Researcher: A strand phenylalanine, which meets the binder through both its backbone and its ring, marks this site on the GyrI-like domain-containing protein from Paludibaculum.

The target sequence is MPEPTLLTLAPQPALVIRATTAPDQIAAVLHRCLPAVWQCAVARGATISGAPFTRYLQFDEQGLMEIEVGMPVLEAVEGQDPVQAVELPGGPCATLVHEGVYERLPATHMALDEWLESKGRQPAGPRWESYVTDPGNTPDPSDWRTLLAQPLVPE

The starting minibinder is RRLSWREFLKMRLFANLKSLLERAGEVVDDEVLERIVELLTNGDADAAERLARRYFPNAPDEVWEIVEDYRREQRR

Predicted complex (target, then binder):
């Protein structure tokens, strides 16, 4: 597993659907929502500029989570209900590449948390994960790549 | 109350392990699996592995890969 990277991101326009779901339903939410996000981008003349992502906003005692699932766009466009226009934050960020199947993602998230603690860096908002490889076009799961991104409080 | 990011990661790990075990045909006692998850996330991957091999001898390779992930990430 690669080591985390510290970098500065530009603010990133995106189109998302906000959803509430259980952790085991993330793939179903993506499958249902990403076509609608893509159709909104086409309707607005936006160019999809990167991988689809899940951004983790908050969690309740019942094990439900509020998430944004969506796609980055080159230029900000208006949403079309239920698709919302948002901006992923720019500024200092830590990234970590997850290799392999999605079931191992919790350990990679924990590794990023521990690395940030070891560096004395503090999270500055919701983390997202970007599905860089498409499972439909990547038959060997060992070749799958997911990018974790954690915005940070500036030093 | 809201769950912390850490509590959420435990729940995601539990759900992932349960799914892997059930797809492999194991009958999952939730209390046993909760204990395994607690051991993994508290830095005792060796104890978690011993418990998992005792209760889930037919666990698929993906379970042991997850145990190894947590062994590498042990906390003080």
């Amino acid at each position: 597993m690669p080591e985390p990277t510290l970098l500065t991101l530009a603010p990133q326009p995106a189109l998302v659907i906000r959803a509430t779901t259980a952790p085991d339903q993330i793939a179903a939410v993506l499958h249902r929502c990403l076509p609608a996000v893509w159709q909104c981008a086409v309707a607005r003349g936006a160019t999809i500029s990167g991988a689809p992502f899940t951004r983790y906003l908050q969690f309740d005692e019942q094990g439900l989570m509020e998430i944004e699932v969506g796609m980055p766009v080159l230029e900000a466009v208006e949403g079309q209900d239920p698709v919302q226009a948002v901006e992923l934050p720019g500024g200092p960020c830590a990234t970590l590449v997850h290799e392999g199947v999605y079931e191992r993602l919790p350990a990679t998230h924990m590794a990023l948390d521990e690395w940030l603690e070891s560096k004395g860096r503090q999270p500055a908002g919701p983390r997202w994960e970007s599905y860089v490889t498409d499972p439909g076009n990547t038959p060997d799961p060992s070749d799958w790549r997911t990018l974790l991104a954690q915005p940070l409080v500036p030093e | 109350r809201r769950l912390s990011w850490r509590e959420f990661l435990k729940m995601r790990l539990f759900a992932n392990l349960k799914s892997l075990l059930e797809r492999a045909g194991e009958v999952v006692d939730d209390e046993v699996l909760e204990r395994i998850v607690e051991l993994l996330t508290n830095g005792d991957a060796d104890a978690a592995e011993r418990l998992a091999r005792r209760y889930f001898p037919n666990a698929p390779d993906e379970v042991w890969e997850i145990v190894e992930d947590y062994r590498r990430e042990q906390r003080r």

How do they fit together?

Modeller: Every structure and binding effect here is computed, and none is measured. The binder's opening loop pairs with the backbone of target Phe59 and Glu61. Helix 1 lies against target Tyr56, Phe59 and His109, while helix 4 meets target Arg104 through Ala111.

Researcher: With that as the parent sequence, what about isoleucine 66 to tyrosine and aspartate 69 to tryptophan, in helix 4?

Modeller: Computed binding goes down sharply. Ile66 rests on target Glu103, and Asp69 forms a salt bridge with target Arg104. The variant has no reliable pose, so blaming bulk or lost charge is an inference.

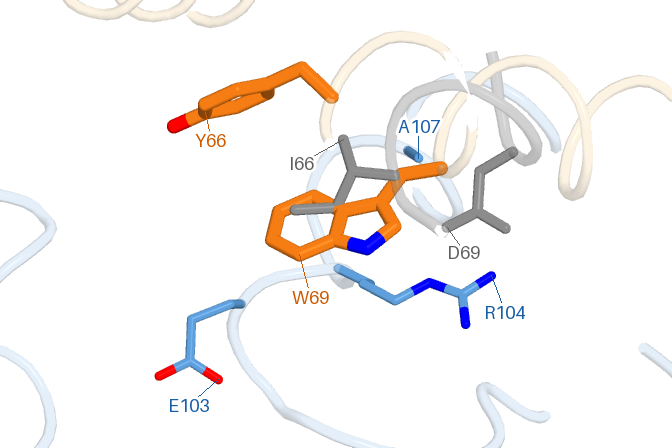
Isoleucine 66 to tyrosine and aspartate 69 to tryptophan, with old side chains gray, new ones orange, and target Glu103, Arg104 and Ala107 blue. The close-ups each come from a single predicted structure, whose polar contacts are dashed; only those that persist from model to model count as bonds in the text.

Researcher: And leucine 9 to phenylalanine with aspartate 69 to valine?

Modeller: That pair is predicted to bind far worse. Leu9, in helix 1, sits against target His109, where a ring may fit poorly, and valine cannot keep the salt bridge. The variant's placement is too uncertain to confirm either cause.

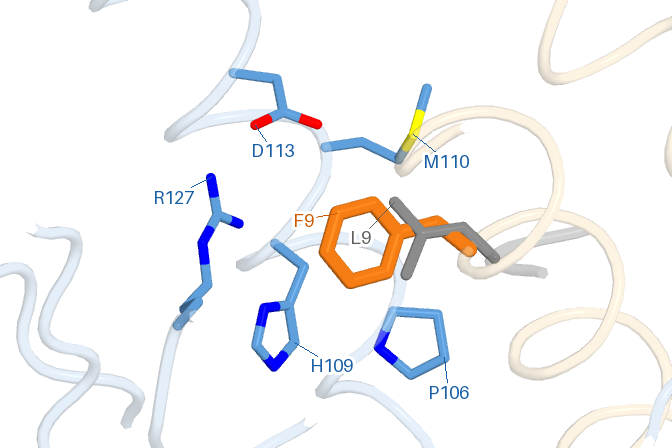
Leucine 9 to phenylalanine near target Pro106, His109 and Met110.

Researcher: What about leucine 9 to glutamate, glutamate 65 to arginine and tyrosine 70 to phenylalanine?

Modeller: They are expected to reduce affinity greatly, and no dependable complex emerges. Possible costs are a charge in leucine's place, arginine facing target Arg104, and loss of Tyr70's hydrogen bond to the backbone of target Ala107.

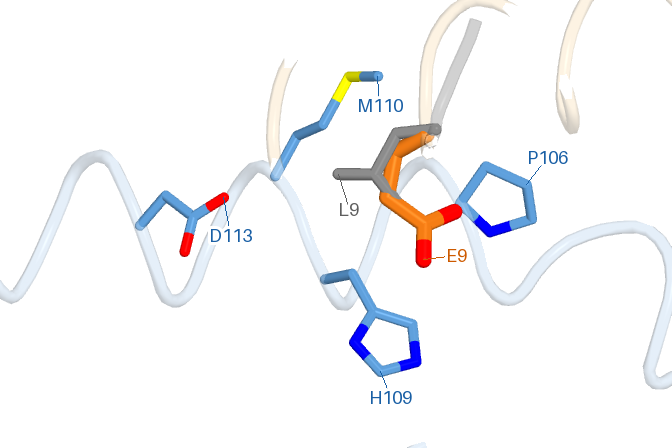
Leucine 9 to glutamate near target His109, Met110 and Asp113.

Researcher: How do glutamate 73 to lysine and arginine 75 to glutamate fare?

Modeller: Computed binding falls steeply. On helix 4, Lys73 replaces a like-charge approach to target Glu114 with a salt bridge, while position 75 has no lasting contact either way. These contacts don't explain the loss.

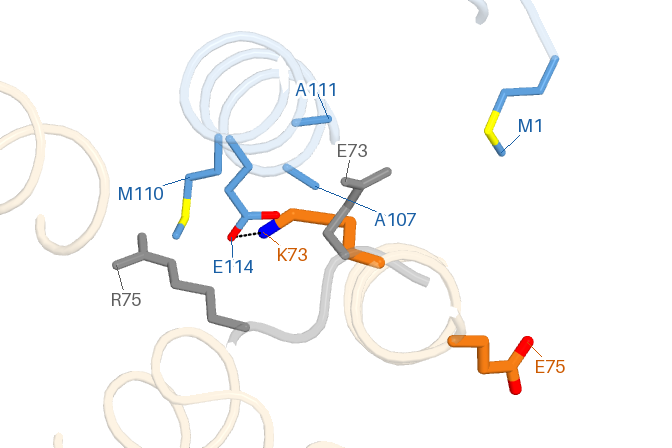
Glutamate 73 to lysine and arginine 75 to glutamate, with target Met110, Ala111 and Glu114.

Researcher: And asparagine 16 to aspartate, tyrosine 70 to phenylalanine and glutamate 73 to tyrosine?

Modeller: Predicted binding is about unchanged, so the parent sequence stays. Positions 16 and 70 lose hydrogen bonds to the backbone of target Glu103 and Ala107 but remain against them, and Tyr73 still meets target Ala111. Those bonds may be dispensable, or offset by removing Glu73's charge.

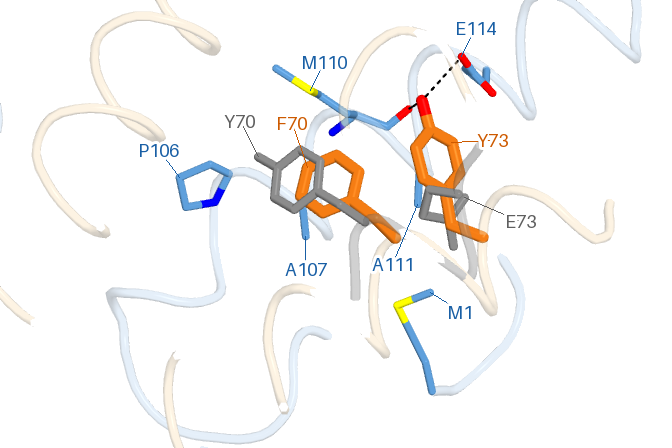
Glutamate 73 to tyrosine and tyrosine 70 to phenylalanine near target Ala107, Met110 and Ala111.

Researcher: What about arginine 12 to glutamine and asparagine 16 to threonine, in helix 1?

Modeller: The variant is predicted to bind much worse. Arg12 lies along target Pro23, Leu105 and Pro106, hydrogen-bonds to Tyr56 and pairs with Glu129. Glutamine keeps only Pro23, and Thr16 lets go of target Glu103, suggesting that these shorter polar residues cover the site poorly.

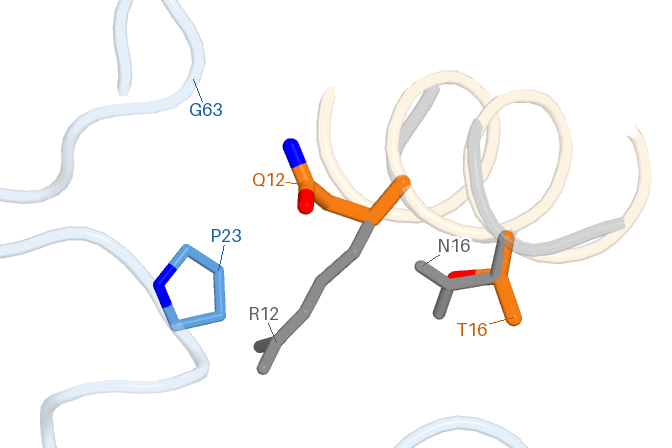
Arginine 12 to glutamine and asparagine 16 to threonine near target Pro23 and Gly63, with the old binder laid onto the new pose.

Researcher: And arginine 2 to isoleucine with arginine 12 to lysine?

Modeller: Computed binding goes far down, leaving no trustworthy pose. Loop residue Arg2 hydrogen-bonds to target Gln58 in the parent sequence. Lysine keeps position 12's charge, which apparently is not enough in this pair.

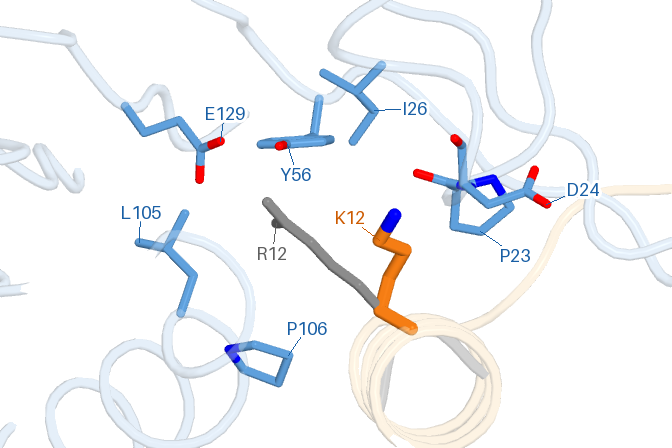
Arginine 12 to lysine, laid onto the earlier pose, near target Pro23, Tyr56 and Glu129.

Researcher: What of arginine 2 to tyrosine, arginine 12 to phenylalanine and glutamate 73 to lysine?

Modeller: This round is expected to reduce affinity severely. Both arginines' polar contacts are at stake, but without a credible pose the cause stays open.

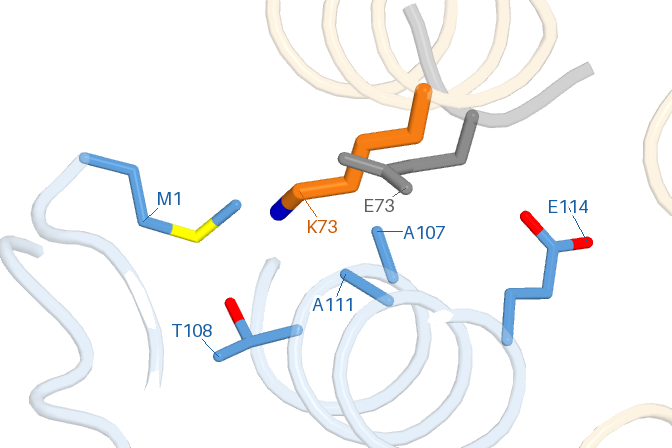
Glutamate 73 to lysine, laid onto the earlier pose, near target Ala111 and Glu114.

Researcher: And tryptophan 5 to phenylalanine, phenylalanine 8 to methionine and glutamate 73 to leucine?

Modeller: Computed binding goes up greatly, and this becomes the parent sequence. In helix 1, Phe5 keeps tryptophan's place among target Tyr56, Phe59, His109 and Arg127, without the hydrogen bond to Asp113. Met8 retains target Tyr56, Phe59 and Met65 but leaves Pro23. Leu73 covers target Met110 and Ala111 and removes the like charge near Glu114. A better hydrophobic fit is plausible, though no single substitution can take the credit.

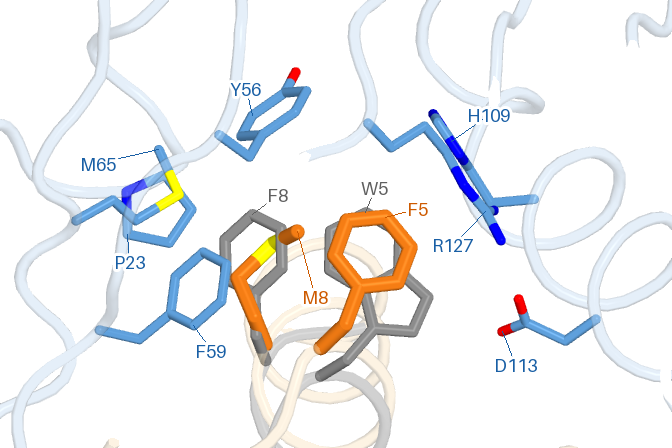
Tryptophan 5 to phenylalanine and phenylalanine 8 to methionine among target Tyr56, Phe59, Met65 and His109.

Researcher: What about serine 4 to threonine and alanine 47 to glycine?

Modeller: Expected affinity stays about level, and neither is kept. Either residue at loop position 4 only grazes target Phe59, and position 47, in helix 3, makes no persistent target contact.

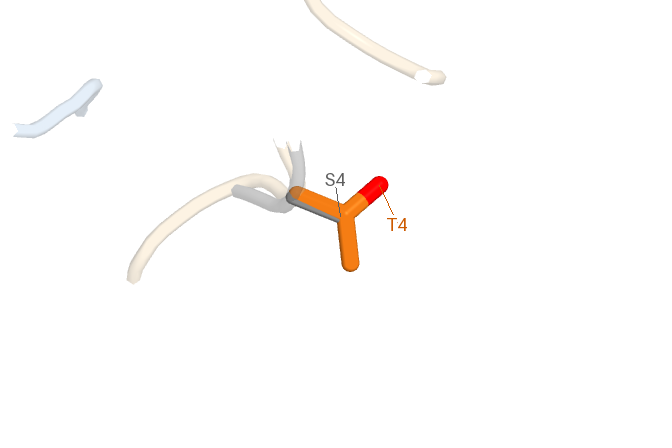
Serine 4 to threonine, with no target residue close enough to draw.

Researcher: And arginine 6 to glutamine, leucine 13 to glutamate and aspartate 69 to asparagine?

Modeller: This variant is predicted to bind worse. Gln6 gains a hydrogen bond to target Asp113, but Glu13 only brushes target Pro106, where leucine nestles, and Asn69 loses the bridge to target Arg104. Binder Arg12 and Asn16 also lose polar contacts, so the losses seem to outweigh the gains.

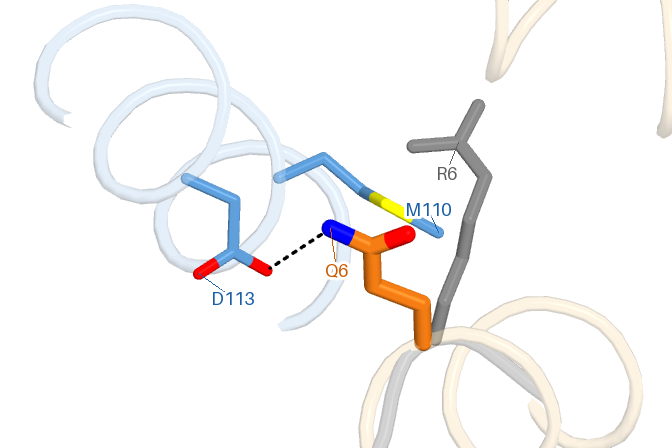
Arginine 6 to glutamine beside target Met110 and Asp113.

Researcher: How about arginine 2 to valine with glutamate 65 to tyrosine?

Modeller: Computed binding hardly moves, and the parent sequence stands. Position 2 skims target Phe59 before and after. Tyr65 leans more fully on target Arg104, with no evident net benefit.

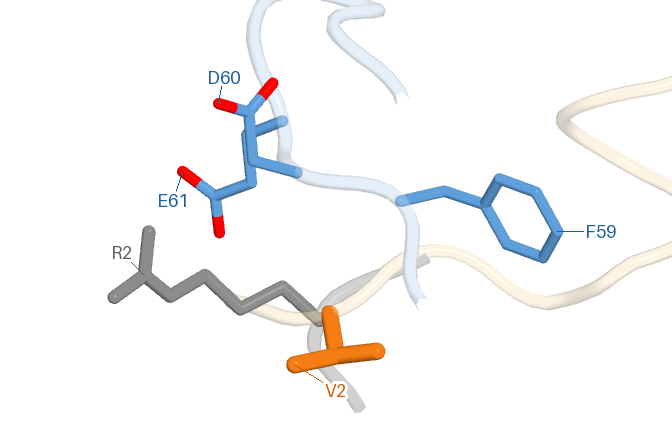
Arginine 2 to valine near target Phe59, Asp60 and Glu61.

Researcher: And methionine 11 to lysine with arginine 12 to methionine?

Modeller: Together they are expected to enhance affinity, and both join the parent sequence. Lys11 stays against target Gly63. Met12 gives up arginine's hydrogen bond and salt bridge and settles against target Pro23, Tyr56 and Met65. A flexible nonpolar chain may suit these neighbours without the cost of burying a charge, although its effect isn't isolated.

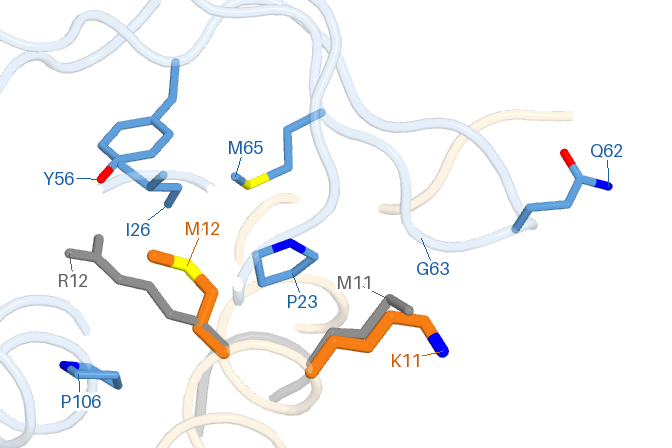
Arginine 12 to methionine and methionine 11 to lysine near target Pro23, Tyr56, Gly63 and Met65.

Researcher: What about leucine 3 to asparagine, methionine 12 to tryptophan and arginine 72 to glutamine?

Modeller: Computed binding drops heavily. Trp12 reaches further, to target Ile26 and His109, and Gln72 removes a like charge near target Arg104. However, Asn3 loses Leu3's backbone bond to target Phe59, and binder Arg1 and Arg2 lose their hydrogen bonds too. Releasing the loop may cost more than the ring adds.

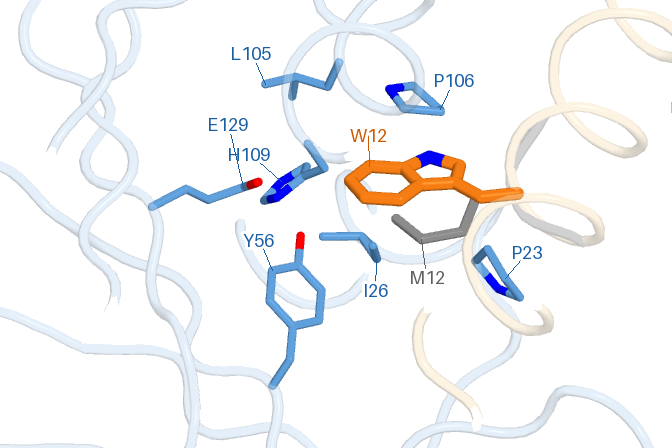
Methionine 12 to tryptophan among target Pro23, Ile26, Tyr56 and His109.

Researcher: And isoleucine 66 to lysine with leucine 73 to tyrosine?

Modeller: That design is predicted to bind far worse. Lys66 largely withdraws from target Glu103, while Tyr73 leaves target Met110 and hydrogen-bonds to Thr108. Binder Arg1, Lys11 and Met12 lose contacts, suggesting a shifted fit. Tyr73 also appears in an earlier neutral round, so its effect may depend on context.

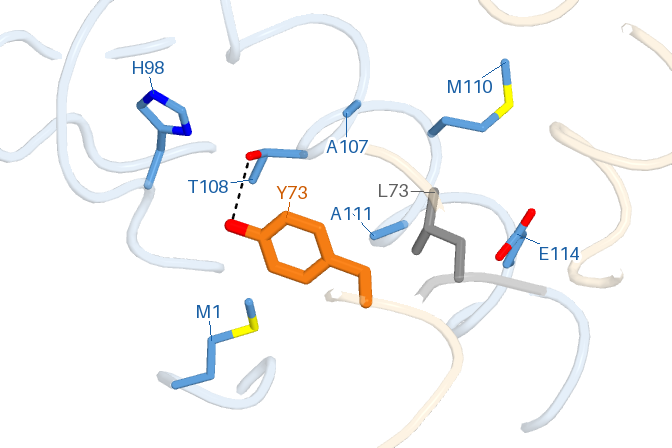
Leucine 73 to tyrosine near target Thr108, Met110 and Ala111.

Researcher: What of methionine 8 to phenylalanine and leucine 73 to lysine?

Modeller: They are expected to reduce affinity substantially. Met8 fits against target Phe59, Gly63 and Met65, and Leu73 against Met110 and Ala111. A rigid ring and a charge may disturb those patches, but the variant cannot be placed reliably.

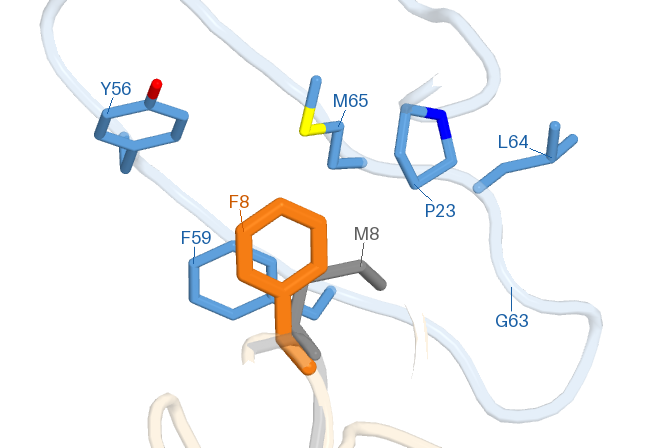
Methionine 8 to phenylalanine near target Phe59, Gly63 and Met65.

Researcher: Which design comes out best overall?

Modeller: The one carrying Phe5, Met8, Lys11, Met12 and Leu73, which is predicted to bind far better than the start, with a confidently modelled interface.

Its sequence is RRLSFREMLKKMLFANLKSLLERAGEVVDDEVLERIVELLTNGDADAAERLARRYFPNAPDEVWEIVEDYRRLQRR

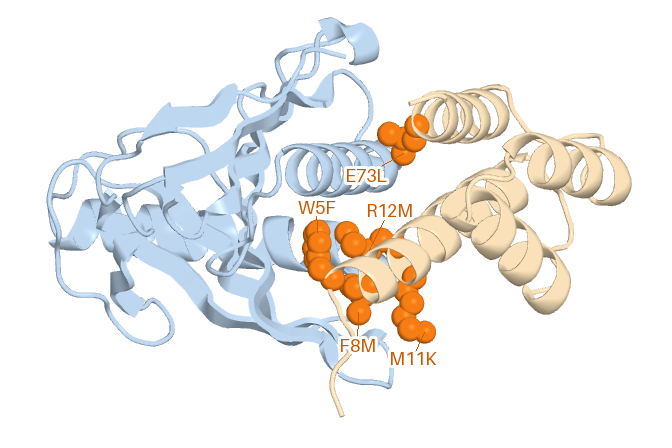
The final complex, with the target pale blue, the binder pale orange and side chains that differ from the start as orange spheres.

Researcher: So what does this target want from a binder?

Modeller: The predictions favor an opening loop whose Arg1 and Leu3 pair with the backbone of target Glu61 and Phe59, followed by a moderately sized hydrophobic face on helix 1. That means phenylalanine at 5, leucines at 9 and 13, and flexible methionines at 8 and 12 around target Met65. On helix 4 they favor aspartate at 69 facing target Arg104, and leucine at 73 over target Met110 and Ala111. Binder positions 2, 4, 47 and 65 tolerate some change.

They disfavor every combination that replaces Leu3, Leu9, Ile66 or Asp69, puts an aromatic ring at 12, or puts lysine at 73, though these substitutions always come with others. An added salt bridge or a larger ring is no guarantee of better computed binding, particularly when the loop or helix 1 loses its hold.